The target is a DUF7124 domain-containing protein from Halobacteria, possibly just one domain of it: MPSNDLTLAVSLRALDELARPSRALEDAARWTSHLGIVSSEPSFIERRRVREAGYEQEFLSGPRTIEEALTSVRAHFDTARYVFVGTDETSEVVTRVPDWTYQSVTDAAAAADWRLTSTIDADEEWPYREKTRFE

The starting design is a 94-residue minibinder: SFAEKSVKEFIKLKDKVDSYTKEERIEILKSAVEFIENSEEWKKLKPKDRSQLLYIALEAKWIEQEVKEGLADKDDLGFILKNIRKLFKKVAND

Predicted starting complex, target first:
Amino acid sequence: MPSNDLTLAVSLRALDELARPSRALEDAARWTSHLGIVSSEPSFIERRRVREAGYEQEFLSGPRTIEEALTSVRAHFDTARYVFVGTDETSEVVTRVPDWTYQSVTDAAAAADWRLTSTIDADEEWPYREKTRFE
Amino acid sequence: SFAEKSVKEFIKLKDKVDSYTKEERIEILKSAVEFIENSEEWKKLKPKDRSQLLYIALEAKWIEQEVKEGLADKDDLGFILKNIRKLFKKVAND
Repeated sequence: MPSNDLTLAVSLRALDELARPSRALEDAARWTSHLGIVSSEPSFIERRRVREAGYEQEFLSGPRTIEEALTSVRAHFDTARYVFVGTDETSEVVTRVPDWTYQSVTDAAAAADWRLTSTIDADEEWPYREKTRFE
Repeated sequence: SFAEKSVKEFIKLKDKVDSYTKEERIEILKSAVEFIENSEEWKKLKPKDRSQLLYIALEAKWIEQEVKEGLADKDDLGFILKNIRKLFKKVAND
């Protein structure tokens, strides 16, 4: 499948807001040129979370800050657009990185048809009806 | 191809990963990165694939430092080998 001319970086905190983060990353990998994960976590914690979850990715932050990682990604991968999907606390720092566009995970999920964890409990009448609904 | 040879070389070592010390695993990673960076095949890769290999090499250097600090474990070698394998499958399919 031909990919868009897009490099996409997704934060670990944004992934935590998705109902099925591994599926979302597998989906994104089909229509992006490059896909990776950028976070403020220490390098070994970031890698462990990605490894244990089996997240699809081509790059990580490592020991770098979000700003340094995005700058490095822009320098190494040449695409028409660069989008960072994150949570609200990262929007300001991303606006300071040239050529990167910030998008909230809420907006990215709506655009890509990814389900948020906040919407998985559409029927809160517990205990009997909820279990039968999700089987 | 060079990409396939590199993956095959790393695969030959995976069955022995658990028997190696942390230092031996780091030395294998360093050797693989040095081999890739010094090969003529490096220059023949498409720019996007060279960038991917550079990120894998950078991550291997991060893991080397983390092993010295006691933060990395044996599964980190498997993670790097998995990423190398994914890249070379992608290159082989292009």

The site on the target includes a helix bearing Ser43, Phe44, Arg47, Val50 and Arg51, a loop running from Glu56 to Arg64, and a patch formed by Val73, His76 and Phe77, with His34 on a nearby strand. The binder meets it with its fourth and fifth helices and the loop between them.

Every structure and binding effect described here is computed, not measured. Each mutant is built on and compared with the reference, the best design so far, which at first is the starting design.

## Mutant 1: positions 66 and 71

Glu66→Asp with Leu71→Met ranks about level with the reference, and neither mutation is kept. On the binder's fourth helix, Glu66 hydrogen-bonds to target Ser43, lies against Phe44 and forms a salt bridge with Arg47. The shorter Asp retains only the salt bridge, which may be the part that matters most. In the binder's loop, Met covers target Phe44 as Leu does.

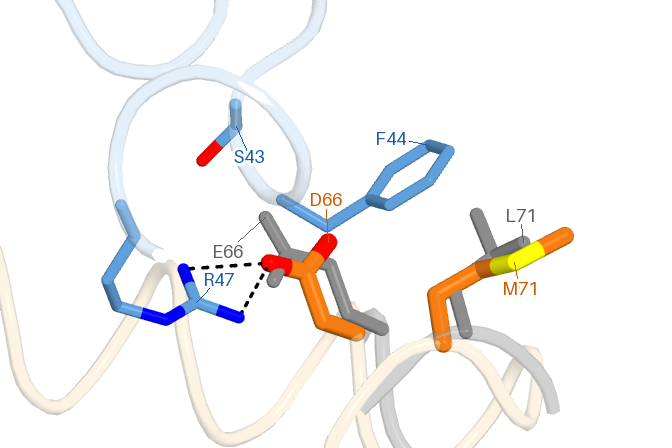
Glu66→Asp and Leu71→Met beside target Ser43, Phe44 and Arg47, with old side chains in gray, new ones in orange and target residues in blue. Here and below, any dashes link polar atoms that lie close in one sampled model; the text follows the consensus of the predictions, so the two can differ.

## Mutant 2: positions 59 and 66

Combining Glu59→Gln and Glu66→Lys gives a poorer predicted binder, so the reference stands. Binder Glu59 only grazes target Leu60, whereas Glu66 pairs with target Arg47. The mutant cannot be placed reliably, so its contacts are unknown. Repulsion between Lys and that arginine is plausible, but the effects of the two mutations cannot be separated.

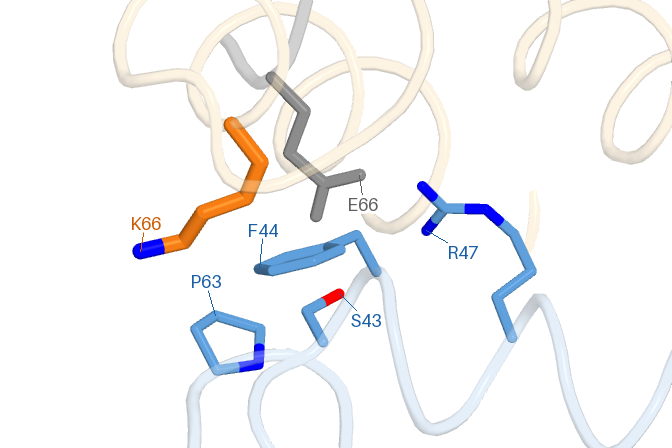
Glu66→Lys, overlaid on the reference's pose, near target Ser43, Phe44, Arg47 and Pro63.

## Mutant 3: position 62

Trp62→Asp ranks far higher and becomes the reference. The bulky Trp on the fourth helix spreads over the target loop from Ser61 to Arg64. Asp stays against target Pro63 and adds a salt bridge with Arg64, suggesting that a matching charge suits this spot better than a broad ring.

Neighboring contacts shift too. Binder Tyr55 and Glu59 gain hydrogen bonds to the backbone of target Leu60, and binder Leu58 settles against target Arg64. In exchange, Tyr55 gives up its hydrogen bonds to target Ser72 and the Val73 backbone, and binder Leu71 leaves target Phe44.

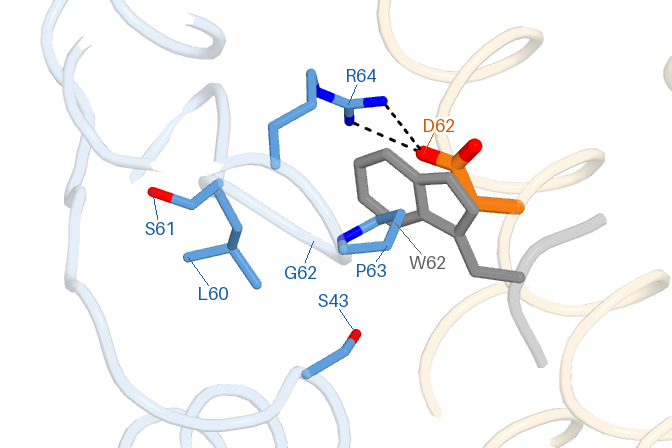
Trp62→Asp with target Ser43 and the loop from Leu60 to Arg64.

## Mutant 4: positions 75 and 85

With Asp75→Glu and Arg85→Leu, the design is a far poorer predicted binder and is dropped. Both positions are on the fifth helix, where Asp75 just brushes target Arg51 and Arg85 has no lasting contact with the target. No dependable binding arrangement emerges for the mutant, and these sparse contacts do not explain the fall.

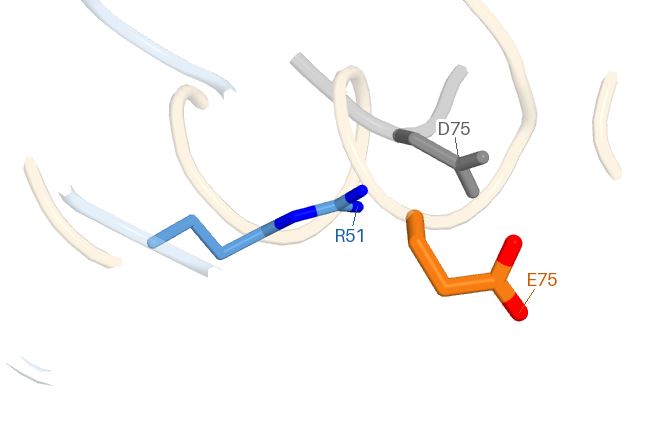
Asp75→Glu next to target Arg51.

## Mutant 5: position 52

Gln52→Met ranks far lower, and Gln stays. From the fourth helix, Gln52 rests against target Glu58 and hydrogen-bonds to it. Met cannot donate that bond, which may matter in this particular reference, but the mutant's placement is too uncertain to confirm it.

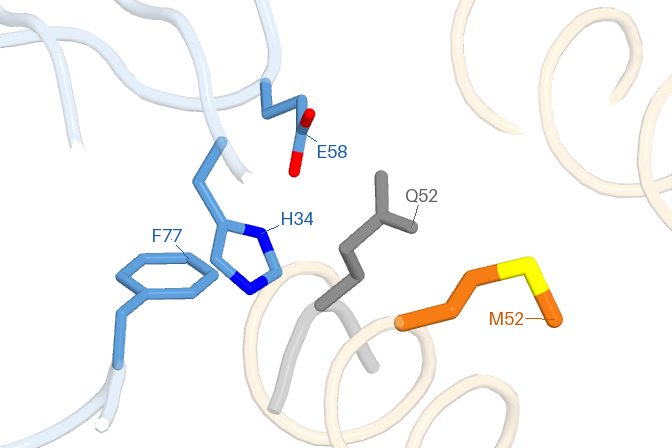
Gln52→Met, superimposed on the reference's pose, with target His34, Glu58 and Phe77.

## Mutant 6: position 48

The charge reversal Lys48→Glu yields a much poorer predicted binder and is discarded. Lys48, early in the fourth helix, leans on target His34, while the mutant has no trustworthy pose to inspect. A negative charge may be unwelcome here, though the His34 contact alone does not account for so large an effect.

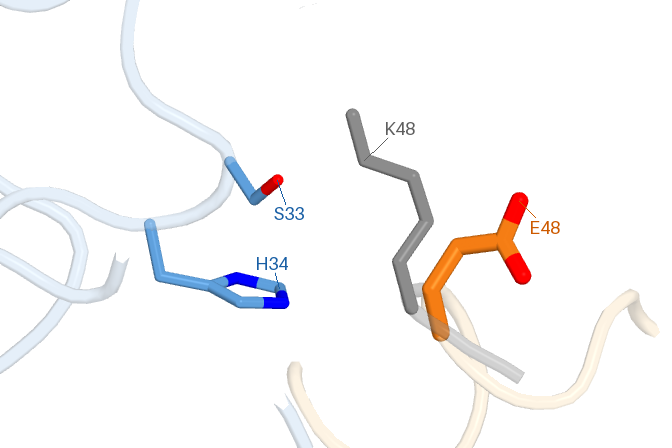
Lys48→Glu, laid onto the reference's pose, beside target Ser33 and His34.

## Mutant 7: positions 49 and 63

Asp49→Tyr and Ile63→Val together make a better predicted binder, and both are carried forward. On the fourth helix, position 49 makes no steady contact with the target before or after, and Val63 sits against target Arg47 just as Ile does. Binder Lys48 also loosens from target His34. These contacts reveal neither the reason for the gain nor which mutation supplies it.

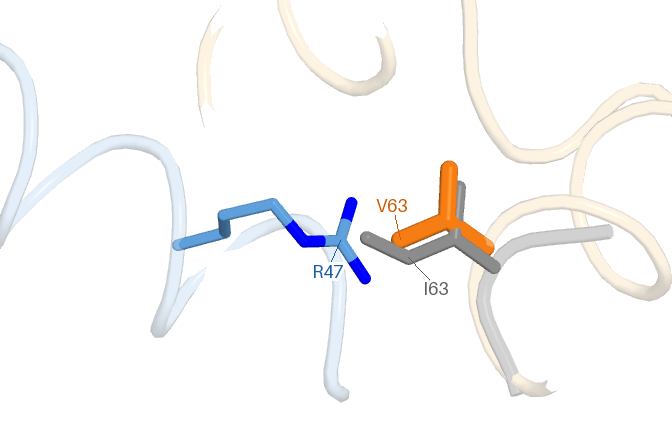
Ile63→Val beside target Arg47.

## Mutant 8: positions 42 and 85

The mutant carrying Trp42→Val and Arg85→Ile ranks higher and takes over as the reference. Neither position 42, on the third helix, nor position 85, on the fifth, steadily touches the target with either side chain. Elsewhere, binder Asp75 closes in on target Arg51, and binder Lys86 gains a salt bridge with target Glu56. The benefit may be indirect, through the seating of the fifth helix, and cannot be assigned to either mutation alone.

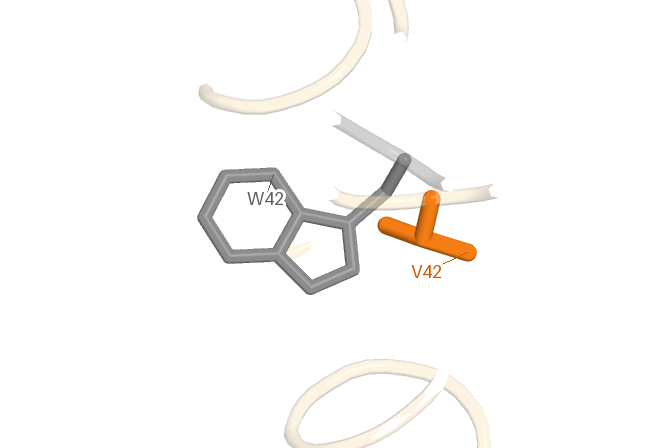
Trp42→Val, with no target residue near enough to draw.

## Mutant 9: positions 48 and 66

Lys48→Arg plus Glu66→Asp leaves the ranking essentially unchanged, and the reference stays. Both mutations preserve charge. Arg, like Lys, only skims target His34, and Asp keeps the hydrogen bond to target Ser43 and the salt bridge with Arg47. As in mutant 1, either acid seems to serve at position 66.

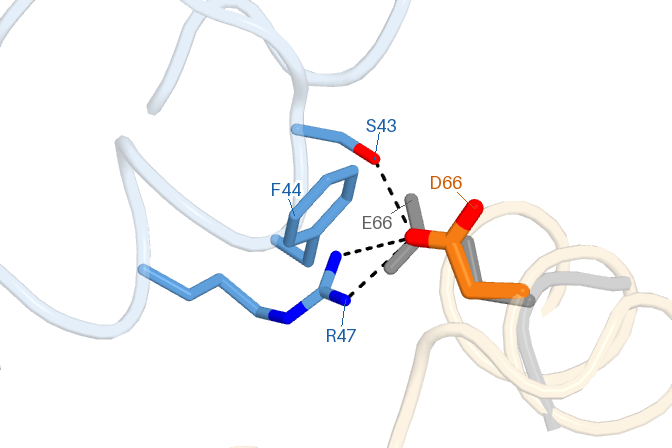
Glu66→Asp among target Ser43, Phe44 and Arg47.

## Mutant 10: positions 55 and 59

Tyr55→Pro with Glu59→His ranks far below the reference and is set aside. Binder Tyr55 nestles among target Phe59, Val73, His76 and Phe77 and hydrogen-bonds to the Leu60 backbone. Pro reaches only Phe59 and Phe77. At binder position 59, His preserves the bond to the target's Leu60 backbone and adds packing against Phe59 and Leu60.

Binder Leu54 moves against target His76, but binder Ser51 loses its hydrogen bond to that residue's backbone. Proline is the likelier cause of the drop, since it fills less space and tends to distort helices, although it is not tested alone.

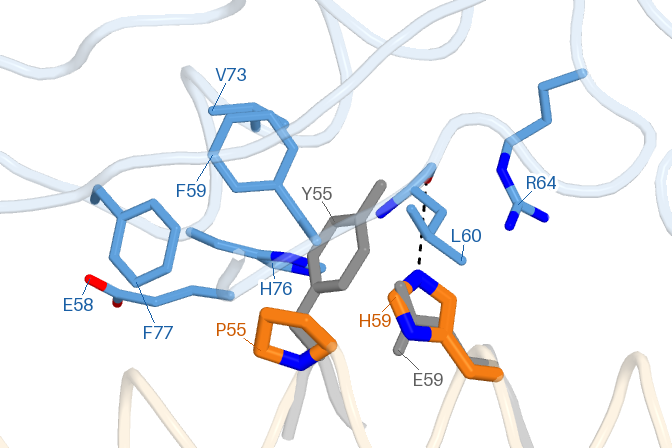
Tyr55→Pro and Glu59→His with target residues including Phe59, Leu60, Val73, His76 and Phe77.

## Mutant 11: position 51

Ser51→Val makes a far poorer predicted binder, so Ser is retained. This fourth-helix serine touches target Phe77 and hydrogen-bonds to the backbone of His76. Val still meets Phe77 but has no hydroxyl for the bond, and binder Gln52 comes away from target Glu58. A small polar side chain appears to fit here better than a branched hydrophobic one.

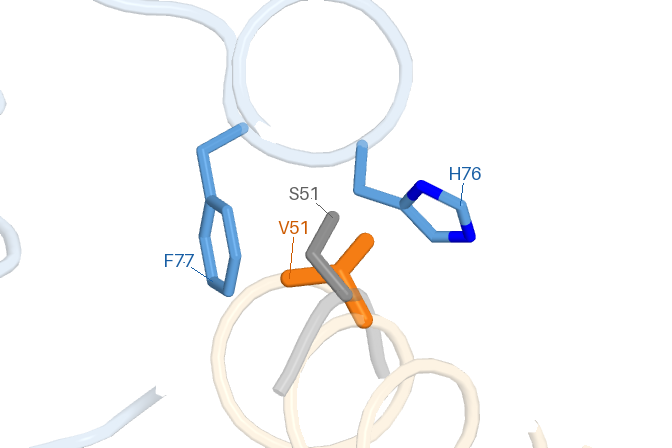
Ser51→Val next to target His76 and Phe77.

## Mutant 12: position 62

After Asp62→Ile, the design ranks far lower, and Asp remains. Ile still contacts target Pro63 but cannot form the salt bridge with Arg64. Binder Ser51, Gln52 and Leu58 lose their packing against target Phe77, Glu58 and Arg64, respectively. A new hydrogen bond from binder Gln52 to target His34 and a salt bridge from binder Lys90 to target Glu58 evidently do not compensate. Asp's advantage over Trp therefore seems to involve its charge as well as any effect of size.

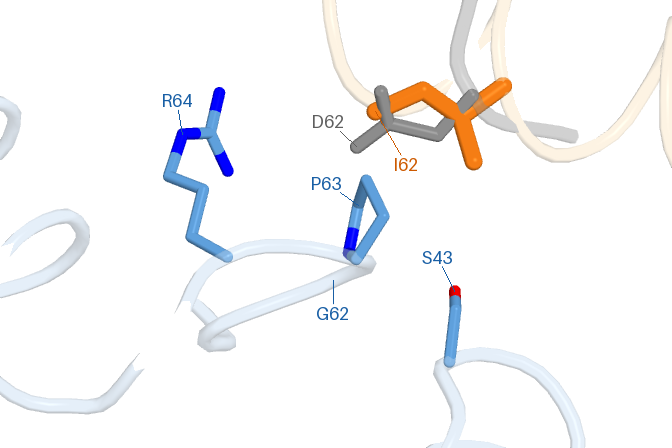
Asp62→Ile with target Ser43, Gly62, Pro63 and Arg64.

## Mutant 13: position 76

The Asp76→Leu mutant is a poorer predicted binder and is not adopted. From the fifth helix, Asp76 forms salt bridges with target Arg47 and Arg51, whereas Leu merely rests on Arg47. Binder Asp75 picks up a bridge to Arg51, but binder Val63, Leu71 and Phe79 lose contact with target Arg47, Phe44 and Val50, respectively. The acid probably helps hold this part of the binder against the target helix.

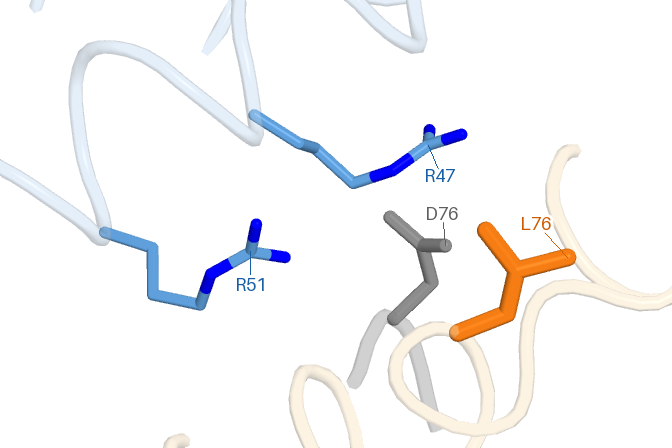
Asp76→Leu facing target Arg47 and Arg51.

## Mutant 14: position 54

Leu54→Tyr makes little difference to the ranking, and Leu stays. On the fourth helix, both side chains make only glancing contact with target His76, so the larger ring apparently adds nothing useful.

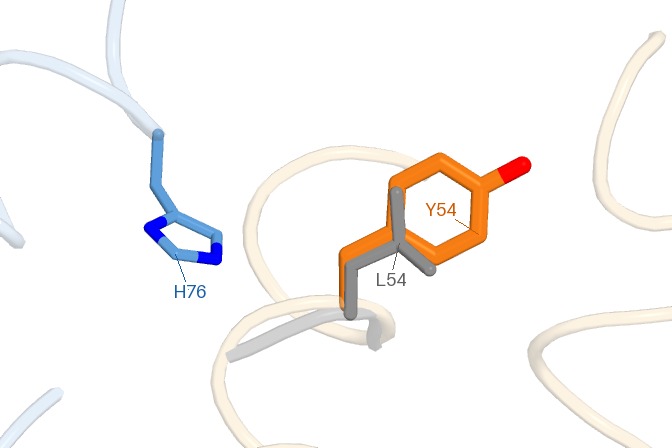
Leu54→Tyr near target His76.

## Mutant 15: positions 62 and 71

Pairing Asp62→Met with Leu71→Met produces a much poorer predicted binder, and neither is kept. Met62 lies along target Pro63 and Arg64 without the salt bridge. Binder Leu58 also slips off Arg64, and binder Asp76 loses its bridge to target Arg51. Binder Leu71 is back on target Phe44 in this reference, and Met preserves that contact. Since mutant 1 tolerates Met71, the missing charge at position 62 is the more likely cause.

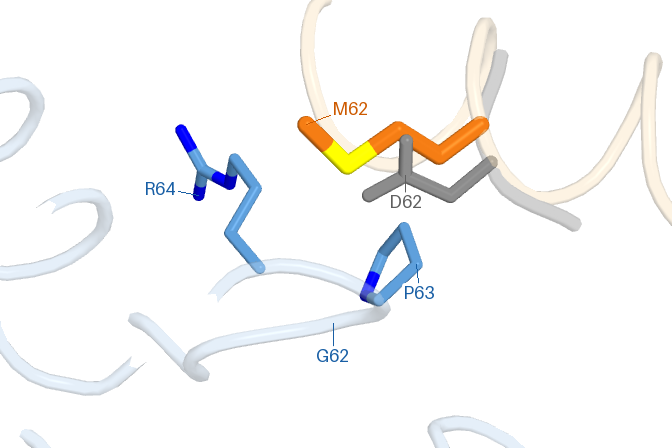
Asp62→Met beside target Gly62, Pro63 and Arg64.

## Mutant 16: positions 52 and 75

Gln52→Met and Asp75→Glu together rank on a par with the reference, which is unchanged. Met52 keeps the packing against target Glu58 and also reaches His34, while Glu75 lies against target Arg51 as Asp does.

Met52 fares far worse in mutant 5, where the Gln it replaces hydrogen-bonds to Glu58. The present reference lacks that bond, so there may be less to lose, although the accompanying mutation could also contribute.

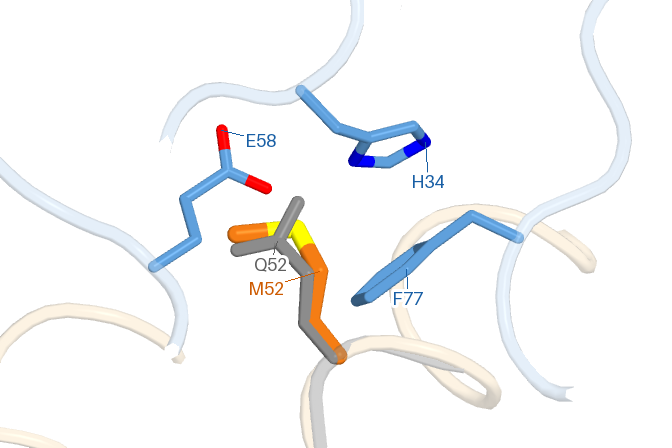
Gln52→Met among target His34, Glu58 and Phe77.

## Mutant 17: positions 75 and 81

Asp75→Glu with Leu81→Ile gives neither a better nor a poorer predicted binder, so the reference holds. The longer Glu adds a salt bridge to the existing contact with target Arg51, while position 81, also on the fifth helix, has no steady target contact in either form. An extra salt bridge need not bring a gain, perhaps because binder Asp76 already pairs with this arginine.

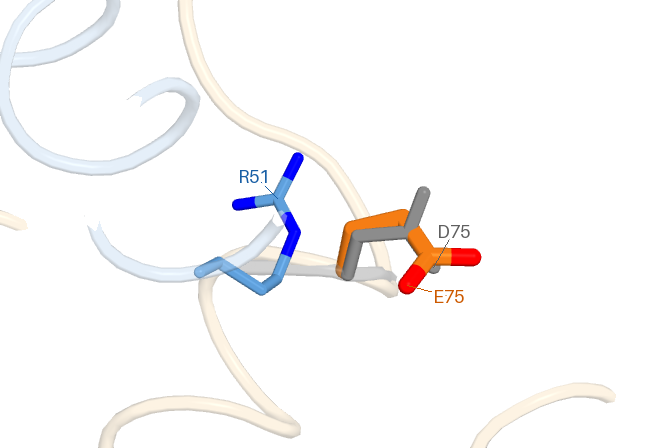
Asp75→Glu alongside target Arg51.

## Mutant 18: position 86

Lys86→Gly ranks about the same and is not carried forward. Removing this fifth-helix side chain eliminates the salt bridge with target Glu56 and leaves no lasting contact in its place, which suggests that the bridge contributes little.

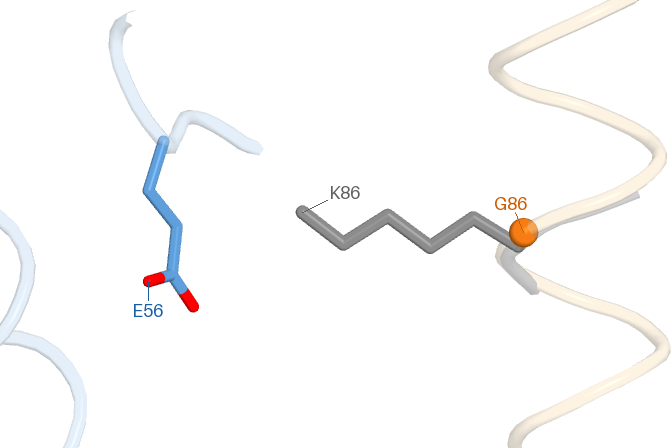
Lys86→Gly near target Glu56.

## What the target wants from a binder

The best design overall is mutant 8: SFAEKSVKEFIKLKDKVDSYTKEERIEILKSAVEFIENSEEVKKLKPKYRSQLLYIALEAKDVEQEVKEGLADKDDLGFILKNIIKLFKKVAND

It carries Trp42→Val, Asp49→Tyr, Trp62→Asp, Ile63→Val and Arg85→Ile. It is a far better predicted binder than the starting design, and its interface is modelled with confidence.

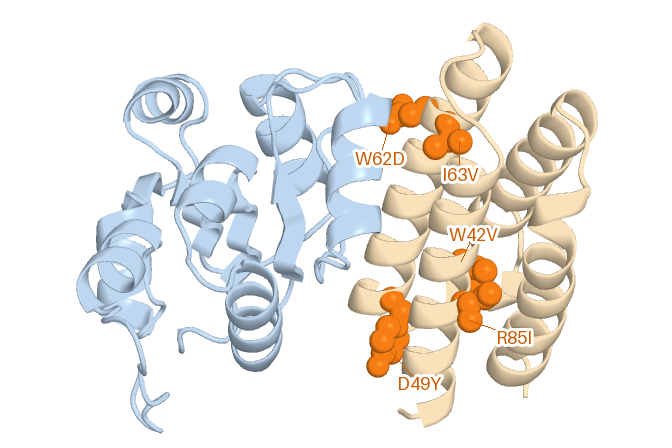
The whole final complex, with the target in pale blue, the binder in pale orange and side chains that differ from the start as orange spheres.

The predictions favor acidic side chains facing the target's arginines. The clearest case is binder Asp62 opposite target Arg64, where Trp, Ile and Met all appear in far lower-ranking designs. They also favor Asp76 against target Arg47 and Arg51, and accept either Glu or Asp at position 66 beside Arg47.

At the target's aromatic patch, the favored arrangement has a small hydrogen-bonding Ser at binder position 51 and, on less direct evidence, Tyr at 55. Binder Leu58, Val63, Leu71 and Phe79 supply hydrophobic packing, and Glu59 bonds to the target's backbone, though their separate contributions are untested. Binder positions 54 and 86 tolerate the replacements tried, while results at 52 and 75 vary with the rest of the sequence. Val42, Tyr49 and Ile85 lie off the interface and are supported only as members of paired mutations.

The predictions argue against hydrophobic replacements at binder positions 51, 62 and 76, and against Glu at 48. Pro at 55 and Lys at 66 are probably best avoided too, although each is seen only alongside another mutation.